# Designing an antibody Fv against a DUF2249 domain

The surface this binder covers is a helix with exposed leucines and charged side chains, together with the neighbouring strands and the loop that follows it. It belongs to a DUF2249 domain-containing protein from Thalassomonas. Every structure and binding outcome here is computed, and none is measured.

Target: MDEIYLDVSELAPPDPMSKILMALAELQAGQYLRVAHSREPVPLYEKLQPAGWGYSCQVNSPDAANQGAENPNTAIRYFIYIYRLAEQDRLLDYLLATDKARL

Starting Fv: VH: EVKLVESGGGLGQPGGSLRLSCATSGFTFSDHLMNWARQPPGKALEWLGFIASEEYDGTTEYSASVKGRFTISRDNSQGILYLQMNTLRAEDSATYYCARTDKQAIKYWGQGTSVTVSS VL: DVLMTQTPLSLPVSLGDQASISCRFSQSVQFFNGIDLVEWYLQKSGQSPKLLIYKASNRASGVPDRFSGSGSGTDFTLKISRVEAEDLGVYYCFQSLRRPSTFGGGTKLEIK

Co-folded model of the target and the binder:
Amino acid sequence: MDEIYLDVSELAPPDPMSKILMALAELQAGQYLRVAHSREPVPLYEKLQPAGWGYSCQVNSPDAANQGAENPNTAIRYFIYIYRLAEQDRLLDYLLATDKARL
Amino acid sequence: EVKLVESGGGLGQPGGSLRLSCATSGFTFSDHLMNWARQPPGKALEWLGFIASEEYDGTTEYSASVKGRFTISRDNSQGILYLQMNTLRAEDSATYYCARTDKQAIKYWGQGTSVTVSS
Amino acid sequence: DVLMTQTPLSLPVSLGDQASISCRFSQSVQFFNGIDLVEWYLQKSGQSPKLLIYKASNRASGVPDRFSGSGSGTDFTLKISRVEAEDLGVYYCFQSLRRPSTFGGGTKLEIK
Repeated sequence: MDEIYLDVSELAPPDPMSKILMALAELQAGQYLRVAHSREPVPLYEKLQPAGWGYSCQVNSPDAANQGAENPNTAIRYFIYIYRLAEQDRLLDYLLATDKARL
Repeated sequence: EVKLVESGGGLGQPGGSLRLSCATSGFTFSDHLMNWARQPPGKALEWLGFIASEEYDGTTEYSASVKGRFTISRDNSQGILYLQMNTLRAEDSATYYCARTDKQAIKYWGQGTSVTVSS
Repeated sequence: DVLMTQTPLSLPVSLGDQASISCRFSQSVQFFNGIDLVEWYLQKSGQSPKLLIYKASNRASGVPDRFSGSGSGTDFTLKISRVEAEDLGVYYCFQSLRRPSTFGGGTKLEIK
């Protein structure tokens, strides 16, 4: 699995939604999207679920953010993982086998 | 049919070494994450560590009780999993199991091999 | 390391009883929404462990439907609706999200 990283944490609406949807339209099999965001994008979830996308929203806490490095960017309050539901097991295997399983 | 067969158990001495093997058949060994676990007589199961599939470069993880003393390795061409046990202690006396993870769960277990470390 | 507590340590039953076994964690073992990396195993005397439940609530192939798993996050339960003689043995919960992976201390299901 390959991660595609997208930071929209400093963008104003509607640009975060637009960039996420464009990234998903270009997302290839075996890739998943990790989005850094300033807020939880609840309206996005209503678009994802019917289209066969899985997602997970993780709060960027001091403990999670500091386990590998200091993170001075306070605009990043959430990380949203977006993946094809059909690839969920492969993504779980990848995240657990690599250092990235420490979500 | 998936088969896992442990061997190499027996009597060891404190401070000594033993090497356990797990012969596998019935699946593509290199595609699978493999585990070692043990059970002292009359006691609970203890997870010892894993070795990831070839796709993830055989990355290993160990329990605190064996980290630094035990080494998990794999021979993907022969389909054999190994546990190198160094600096043996009396508390390492147990039945040792190899096991295969399938879809993030340990599903297939060997029959176990007995290790006794005498004082 | 995650602290885990499996209760009870011993569970005496009569055949046909319902049995319930608890596993609790000091930290969430939930990965992604709705995915709890918790398994339940049965080990019968003289045998290797056998997978019963994975991802908290999914029965492994060939496991009777009298076994059910439930819970999320930190608190998980295995239930056996009608205990049969073949169900006797030691039950273990297991988590694989928080490194290192850990087994619970076991619950011996035995005839009273």

H: and L: mark the binder's heavy and light chains, and residues without a prefix are the target's. Numbering is sequential along each chain. Each trial mutates the template, the best design so far.

At the start, L:F32 lies between the helix (L91, L92, L95) and the strands (S56, Y81, Y83). H:Q104 hydrogen-bonds to D89 and D93, while salt bridges join H:E55 to R90 and L:K55 to D89.

## Trial 1

After L:F31Y, L:F32W and L:I35L in CDR-L1, how well does the Fv bind? Less well, the prediction says, so the template stays. L:Y31 adds A101 to its leucine contacts and L:L35 rests against L92, but L:W32 gives up L92 and reaches Q58. The larger ring may fit less neatly, though no mutation is tested alone.

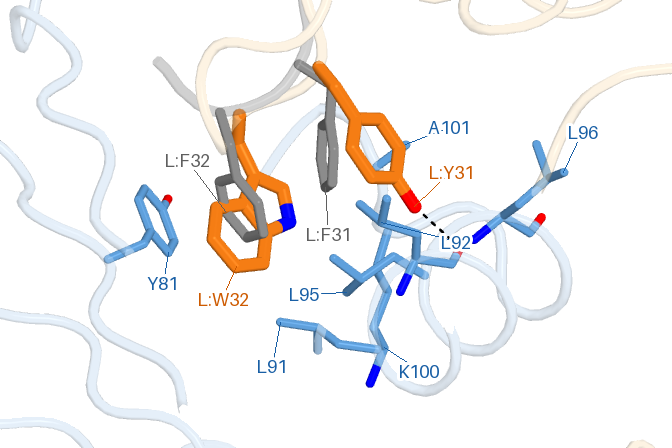
L:F32W and L:F31Y near Y81, L91, L92 and L95, with the old binder overlaid on the new pose, old side chains gray, new ones orange and target residues blue. Each close-up shows one of several predicted models, with close polar atoms joined by dashes; some don't hold up in repeat predictions, and the text doesn't count them.

## Trial 2

Would H:Q104Y and L:F32M leave binding unaffected? No, predicted binding drops, and both are discarded. In CDR-H3, H:Y104 bonds to D89 but loses D93 and L96. L:M32 touches only Y83, Q88 and L91, perhaps because a flexible chain cannot replace a flat ring. The binder shifts, and both starting salt bridges break.

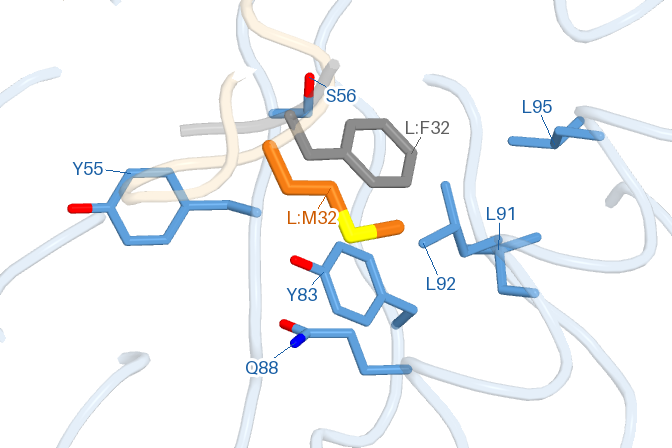
L:F32M with S56, Y83, Q88, L91, L92 and L95.

## Trial 3

How does a design with L:F31L and L:N33P compare with the template? It is predicted to match it, and the template stays. L:L31 keeps L92 and L95 and adds backbone hydrogen bonds to S56 and Q58, while L:F32 trades Y81 for Q88. L:P33, like the asparagine, only grazes the target. Position 31 seems not to need a ring.

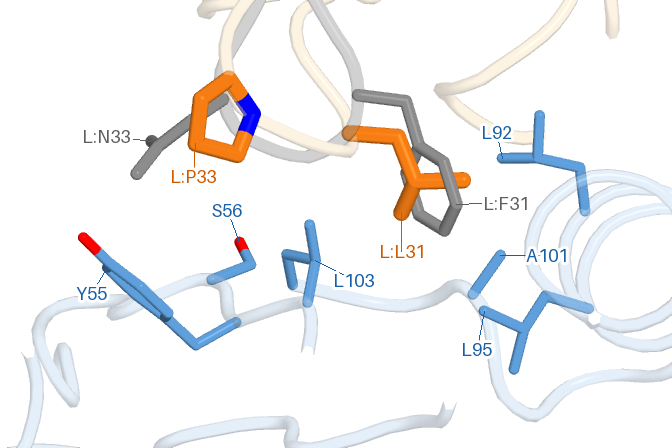
L:F31L and L:N33P near Y55, S56, L92 and L95.

## Trial 4

How well does the Fv bind with H:Y56F, H:G58S and L:L37I? Predicted binding improves, and all three enter the template. In CDR-H2, H:F56 covers D93, Y94 and A97 as tyrosine did, so the hydroxyl looks dispensable. H:S58 makes no lasting contact, L:I37 loses L96, and L:R99 gains a hydrogen bond to the A97 backbone. These small differences do not clearly explain the gain.

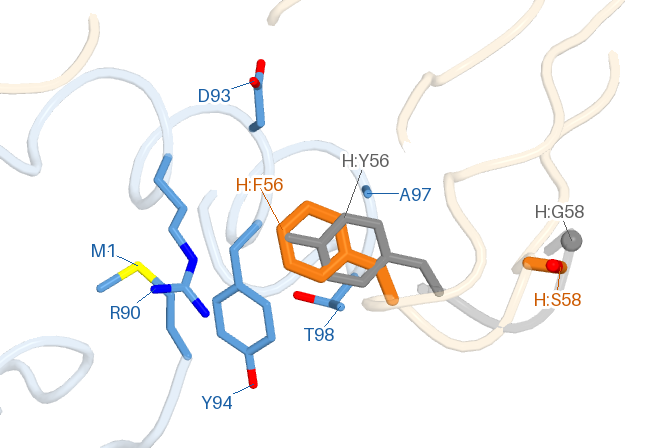
H:Y56F and H:G58S near R90, D93, Y94 and A97.

## Trial 5

Is binding indifferent to H:D57G and L:S101H? No, it is predicted to rise, and both are carried forward. Neither position, in CDR-H2 or CDR-L3, steadily touches the target, so the effect is presumably indirect. L:F31 and L:L97 now reach L103, L:N33 bonds to Q88, and L:R99 no longer sits near the like charge of R102.

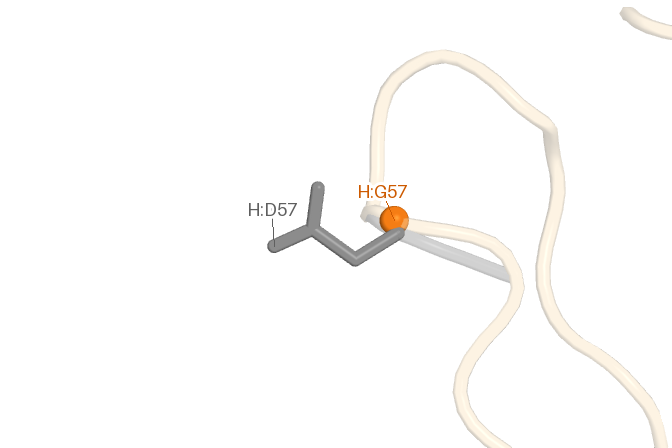
H:D57G, with no target residue near enough to draw.

## Trial 6

How do L:F31L and L:R99K fare against the template? The pair is predicted to outperform it and becomes the new template. L:L31 touches fewer residues than phenylalanine, but holds L92 and L96 and bonds through its backbone to Q58. In CDR-L3, L:K99 moves its hydrogen bonding from the L96 and A97 backbone to that of T98 and forms a salt bridge with D99. That charge pairing may help, although the mutations' shares are unknown.

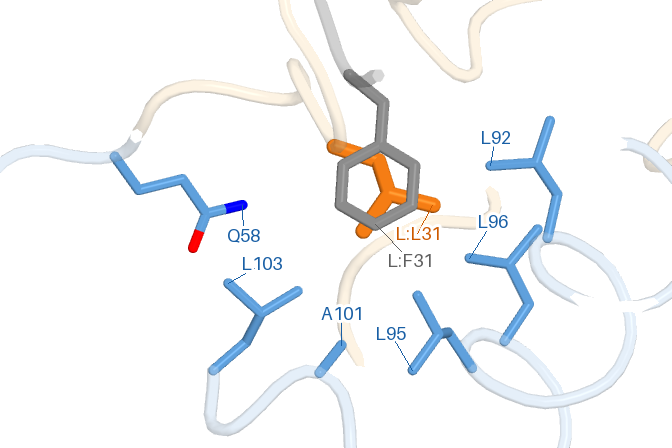
L:F31L with Q58, L92, L95, L96 and L103.

## Trial 7

What becomes of binding after H:F50V and L:F32S? It is predicted to fall sharply, so neither is kept. H:V50, in CDR-H2, still touches A97 and adds L96. L:S32 loses every contact the ring made and meets only Y55, and the binder moves. A small polar side chain probably cannot fill the hydrophobic space between helix and strands.

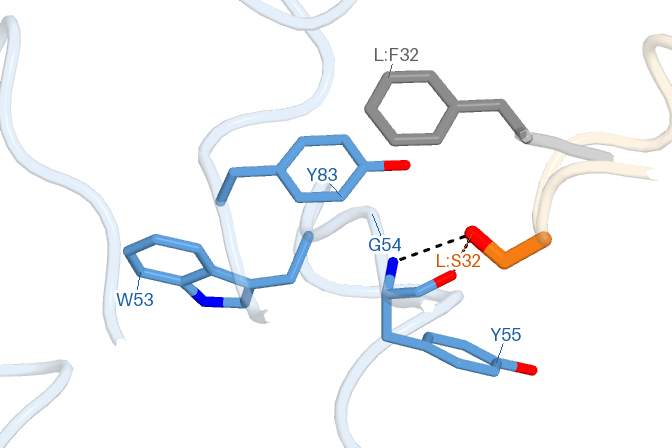
L:F32S near W53, G54, Y55 and Y83, with the old binder overlaid on the new pose.

## Trial 8

Would binding stay the same with H:F56Y and H:K103S? No, a large drop is predicted, and the template stays. H:Y56 slides from D93 toward A97 and T98. In CDR-H3, serine loses the salt bridge H:K103 made with D89, and the H:E55 bridge to R90 also goes. Since the starting design accommodates H:Y56, the missing lysine is the likelier cause.

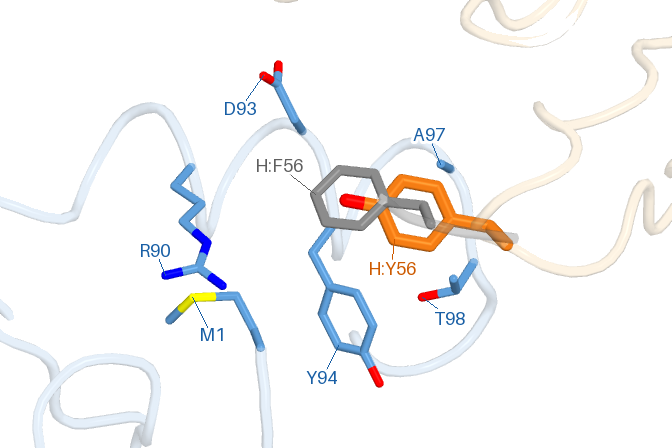
H:F56Y with R90, D93, Y94, A97 and T98.

## Trial 9

Where do H:A52L, L:I35R and L:K55I leave the design relative to the template? Far behind in the prediction, and they are dropped. No reliable pose emerges, so only the old contacts offer clues. H:A52 grazes A97, L:I35 lies against L92, and L:K55, in CDR-L2, pairs with D89. Crowding, a charge beside leucine, or the lost salt bridge could each contribute.

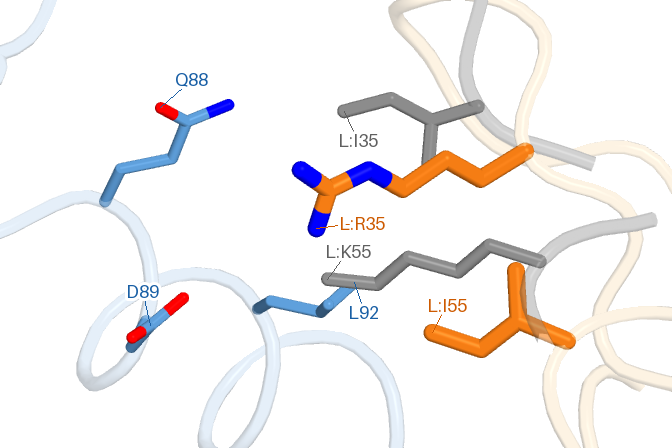
L:I35R and L:K55I near Q88, D89 and L92.

## Trial 10

After L:N33F and L:K55V, how well does the Fv bind? Much less well by prediction, so the template stands. Again the pose is too uncertain to read. In the template, L:N33 bonds through its backbone to S56, where a bulky ring may be awkward. Valine cannot pair with D89, and sharing this loss with trial 9 suggests that L:K55 matters.

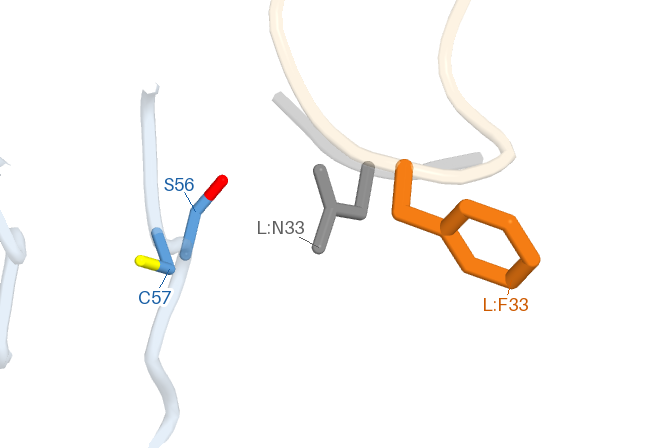
L:N33F near S56 and C57, with the variant overlaid on the earlier design's pose.

## Trial 11

Do H:F50R and H:K103P leave binding as it is? No, predicted binding falls steeply, and both are set aside. H:R50 exchanges packing on A97 for a salt bridge with D99. H:P103 loses D89 and may constrain CDR-H3. The binder shifts and H:E55 leaves R90, so the new charge pair apparently does not repay the losses.

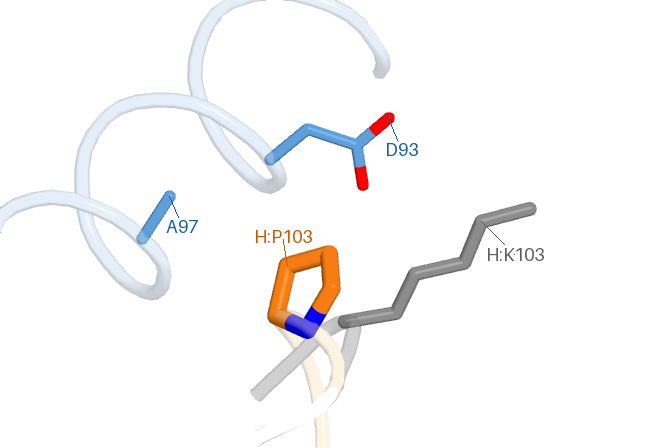
H:K103P near D93 and A97, with the old binder overlaid on the new pose.

## Trial 12

How does the template compare with a design carrying H:F50V and L:F32V? The variant is predicted to be far weaker and is discarded. H:V50 keeps A97. L:V32 retains S56, Y83 and L92 but loses Y81, L91 and L95, and the pose changes. Hydrophobicity alone may not suffice here, though H:F50V, shared with trial 7, could also be responsible.

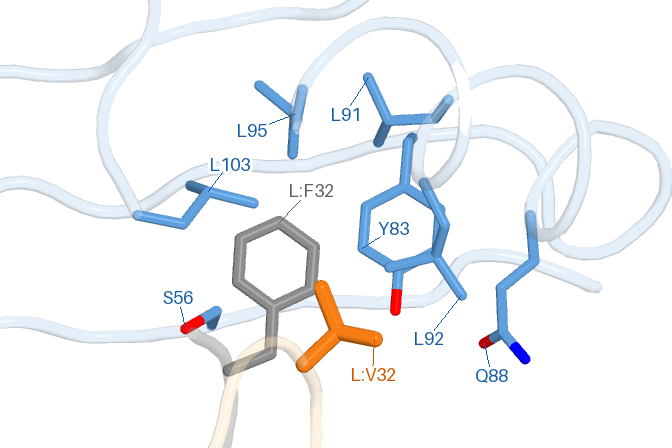
L:F32V with S56, Y83, L91, L92 and L95.

## Trial 13

How well does the Fv bind with H:Q104D and L:K99N? Predicted binding is much poorer, and the template stays. H:D104 loses all of glutamine's contacts with D89, L92, D93 and L96, plausibly because it is shorter and repelled by the aspartates. L:N99 leaves T98 and D99 for R102, and the binder repositions.

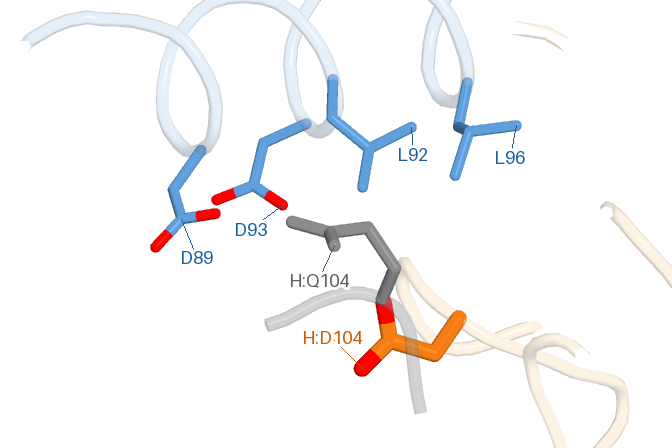
H:Q104D near D89, L92, D93 and L96.

## Trial 14

Would H:F56E and L:I35E make no difference to binding? They are predicted to weaken it greatly, and neither is kept. H:E56 bonds to the Y94 backbone and touches A97 but leaves D93, while L:E35 barely reaches L92. Both replace hydrophobic side chains with negative charge beside a helix already carrying aspartates, a likely mismatch.

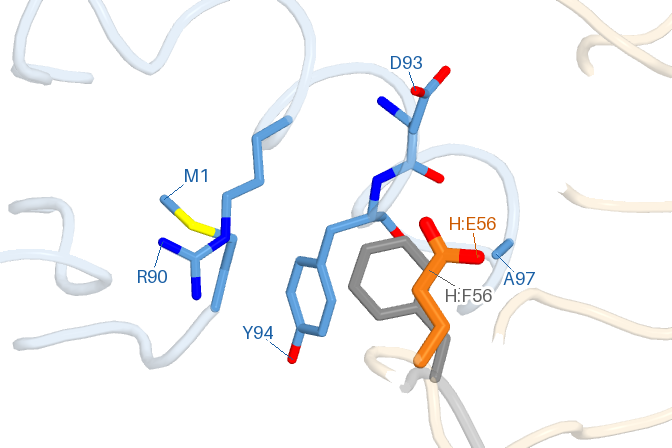
H:F56E with R90, D93, Y94 and A97.

## Trial 15

How do H:E55G and L:L97Q measure up to the template? They are predicted to fall far short, and the template stays. No dependable pose is found. Glycine removes the partner of R90, and glutamine puts a polar group where CDR-L3 packs against L103. Either loss could matter.

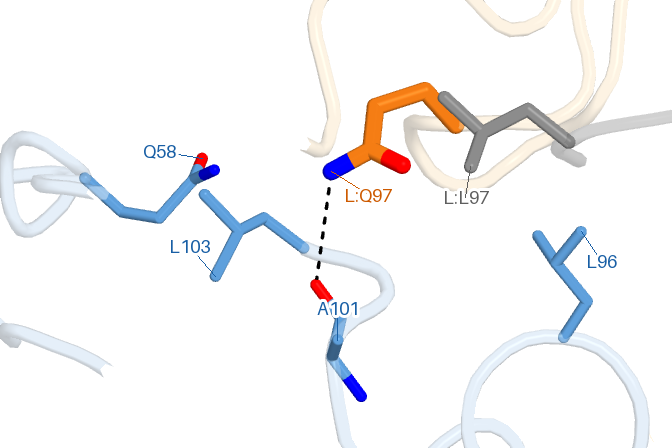
L:L97Q near Q58, L96, A101 and L103.

## The final design

The best design is the template from trial 6, carrying H:Y56F, H:D57G, H:G58S, L:F31L, L:L37I, L:R99K and L:S101H. Its predicted binding is far better than that of the start, and its modelled interface is moderately confident.

Final Fv: VH: EVKLVESGGGLGQPGGSLRLSCATSGFTFSDHLMNWARQPPGKALEWLGFIASEEFGSTTEYSASVKGRFTISRDNSQGILYLQMNTLRAEDSATYYCARTDKQAIKYWGQGTSVTVSS VL: DVLMTQTPLSLPVSLGDQASISCRFSQSVQLFNGIDIVEWYLQKSGQSPKLLIYKASNRASGVPDRFSGSGSGTDFTLKISRVEAEDLGVYYCFQSLRKPHTFGGGTKLEIK

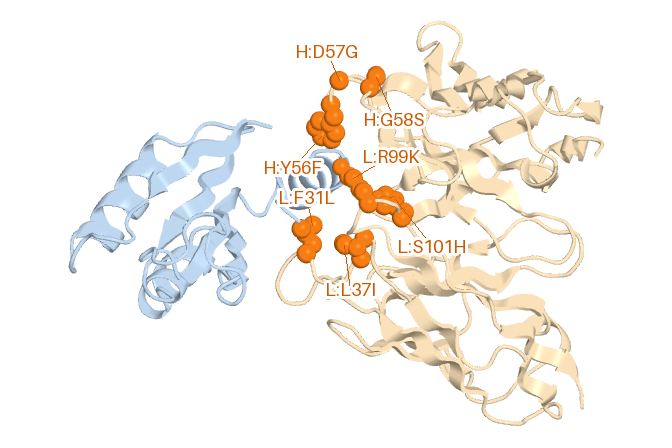
The final complex, with the target pale blue, the binder pale orange and side chains that differ from the start as orange spheres.

## What this target wants

The predictions favor phenylalanine at L:32, between the helix leucines and strand tyrosines. Around it, they favor aliphatic side chains at L:31, L:35 and L:37 against L92 and L96, leucine at L:97 against L103, and phenylalanines at H:50 and H:56 against A97 and Y94.

They also favor matched charges, with H:K103 and L:K55 at D89, H:E55 at R90 and L:K99 at D99. Neutral H:Q104 suits hydrogen bonding to the D89 backbone and to D93.

They disfavor replacing L:F32, removing those salt bridges, and adding acids at H:56, H:104 or L:35. Every trial combines mutations, so each single-position preference remains an inference.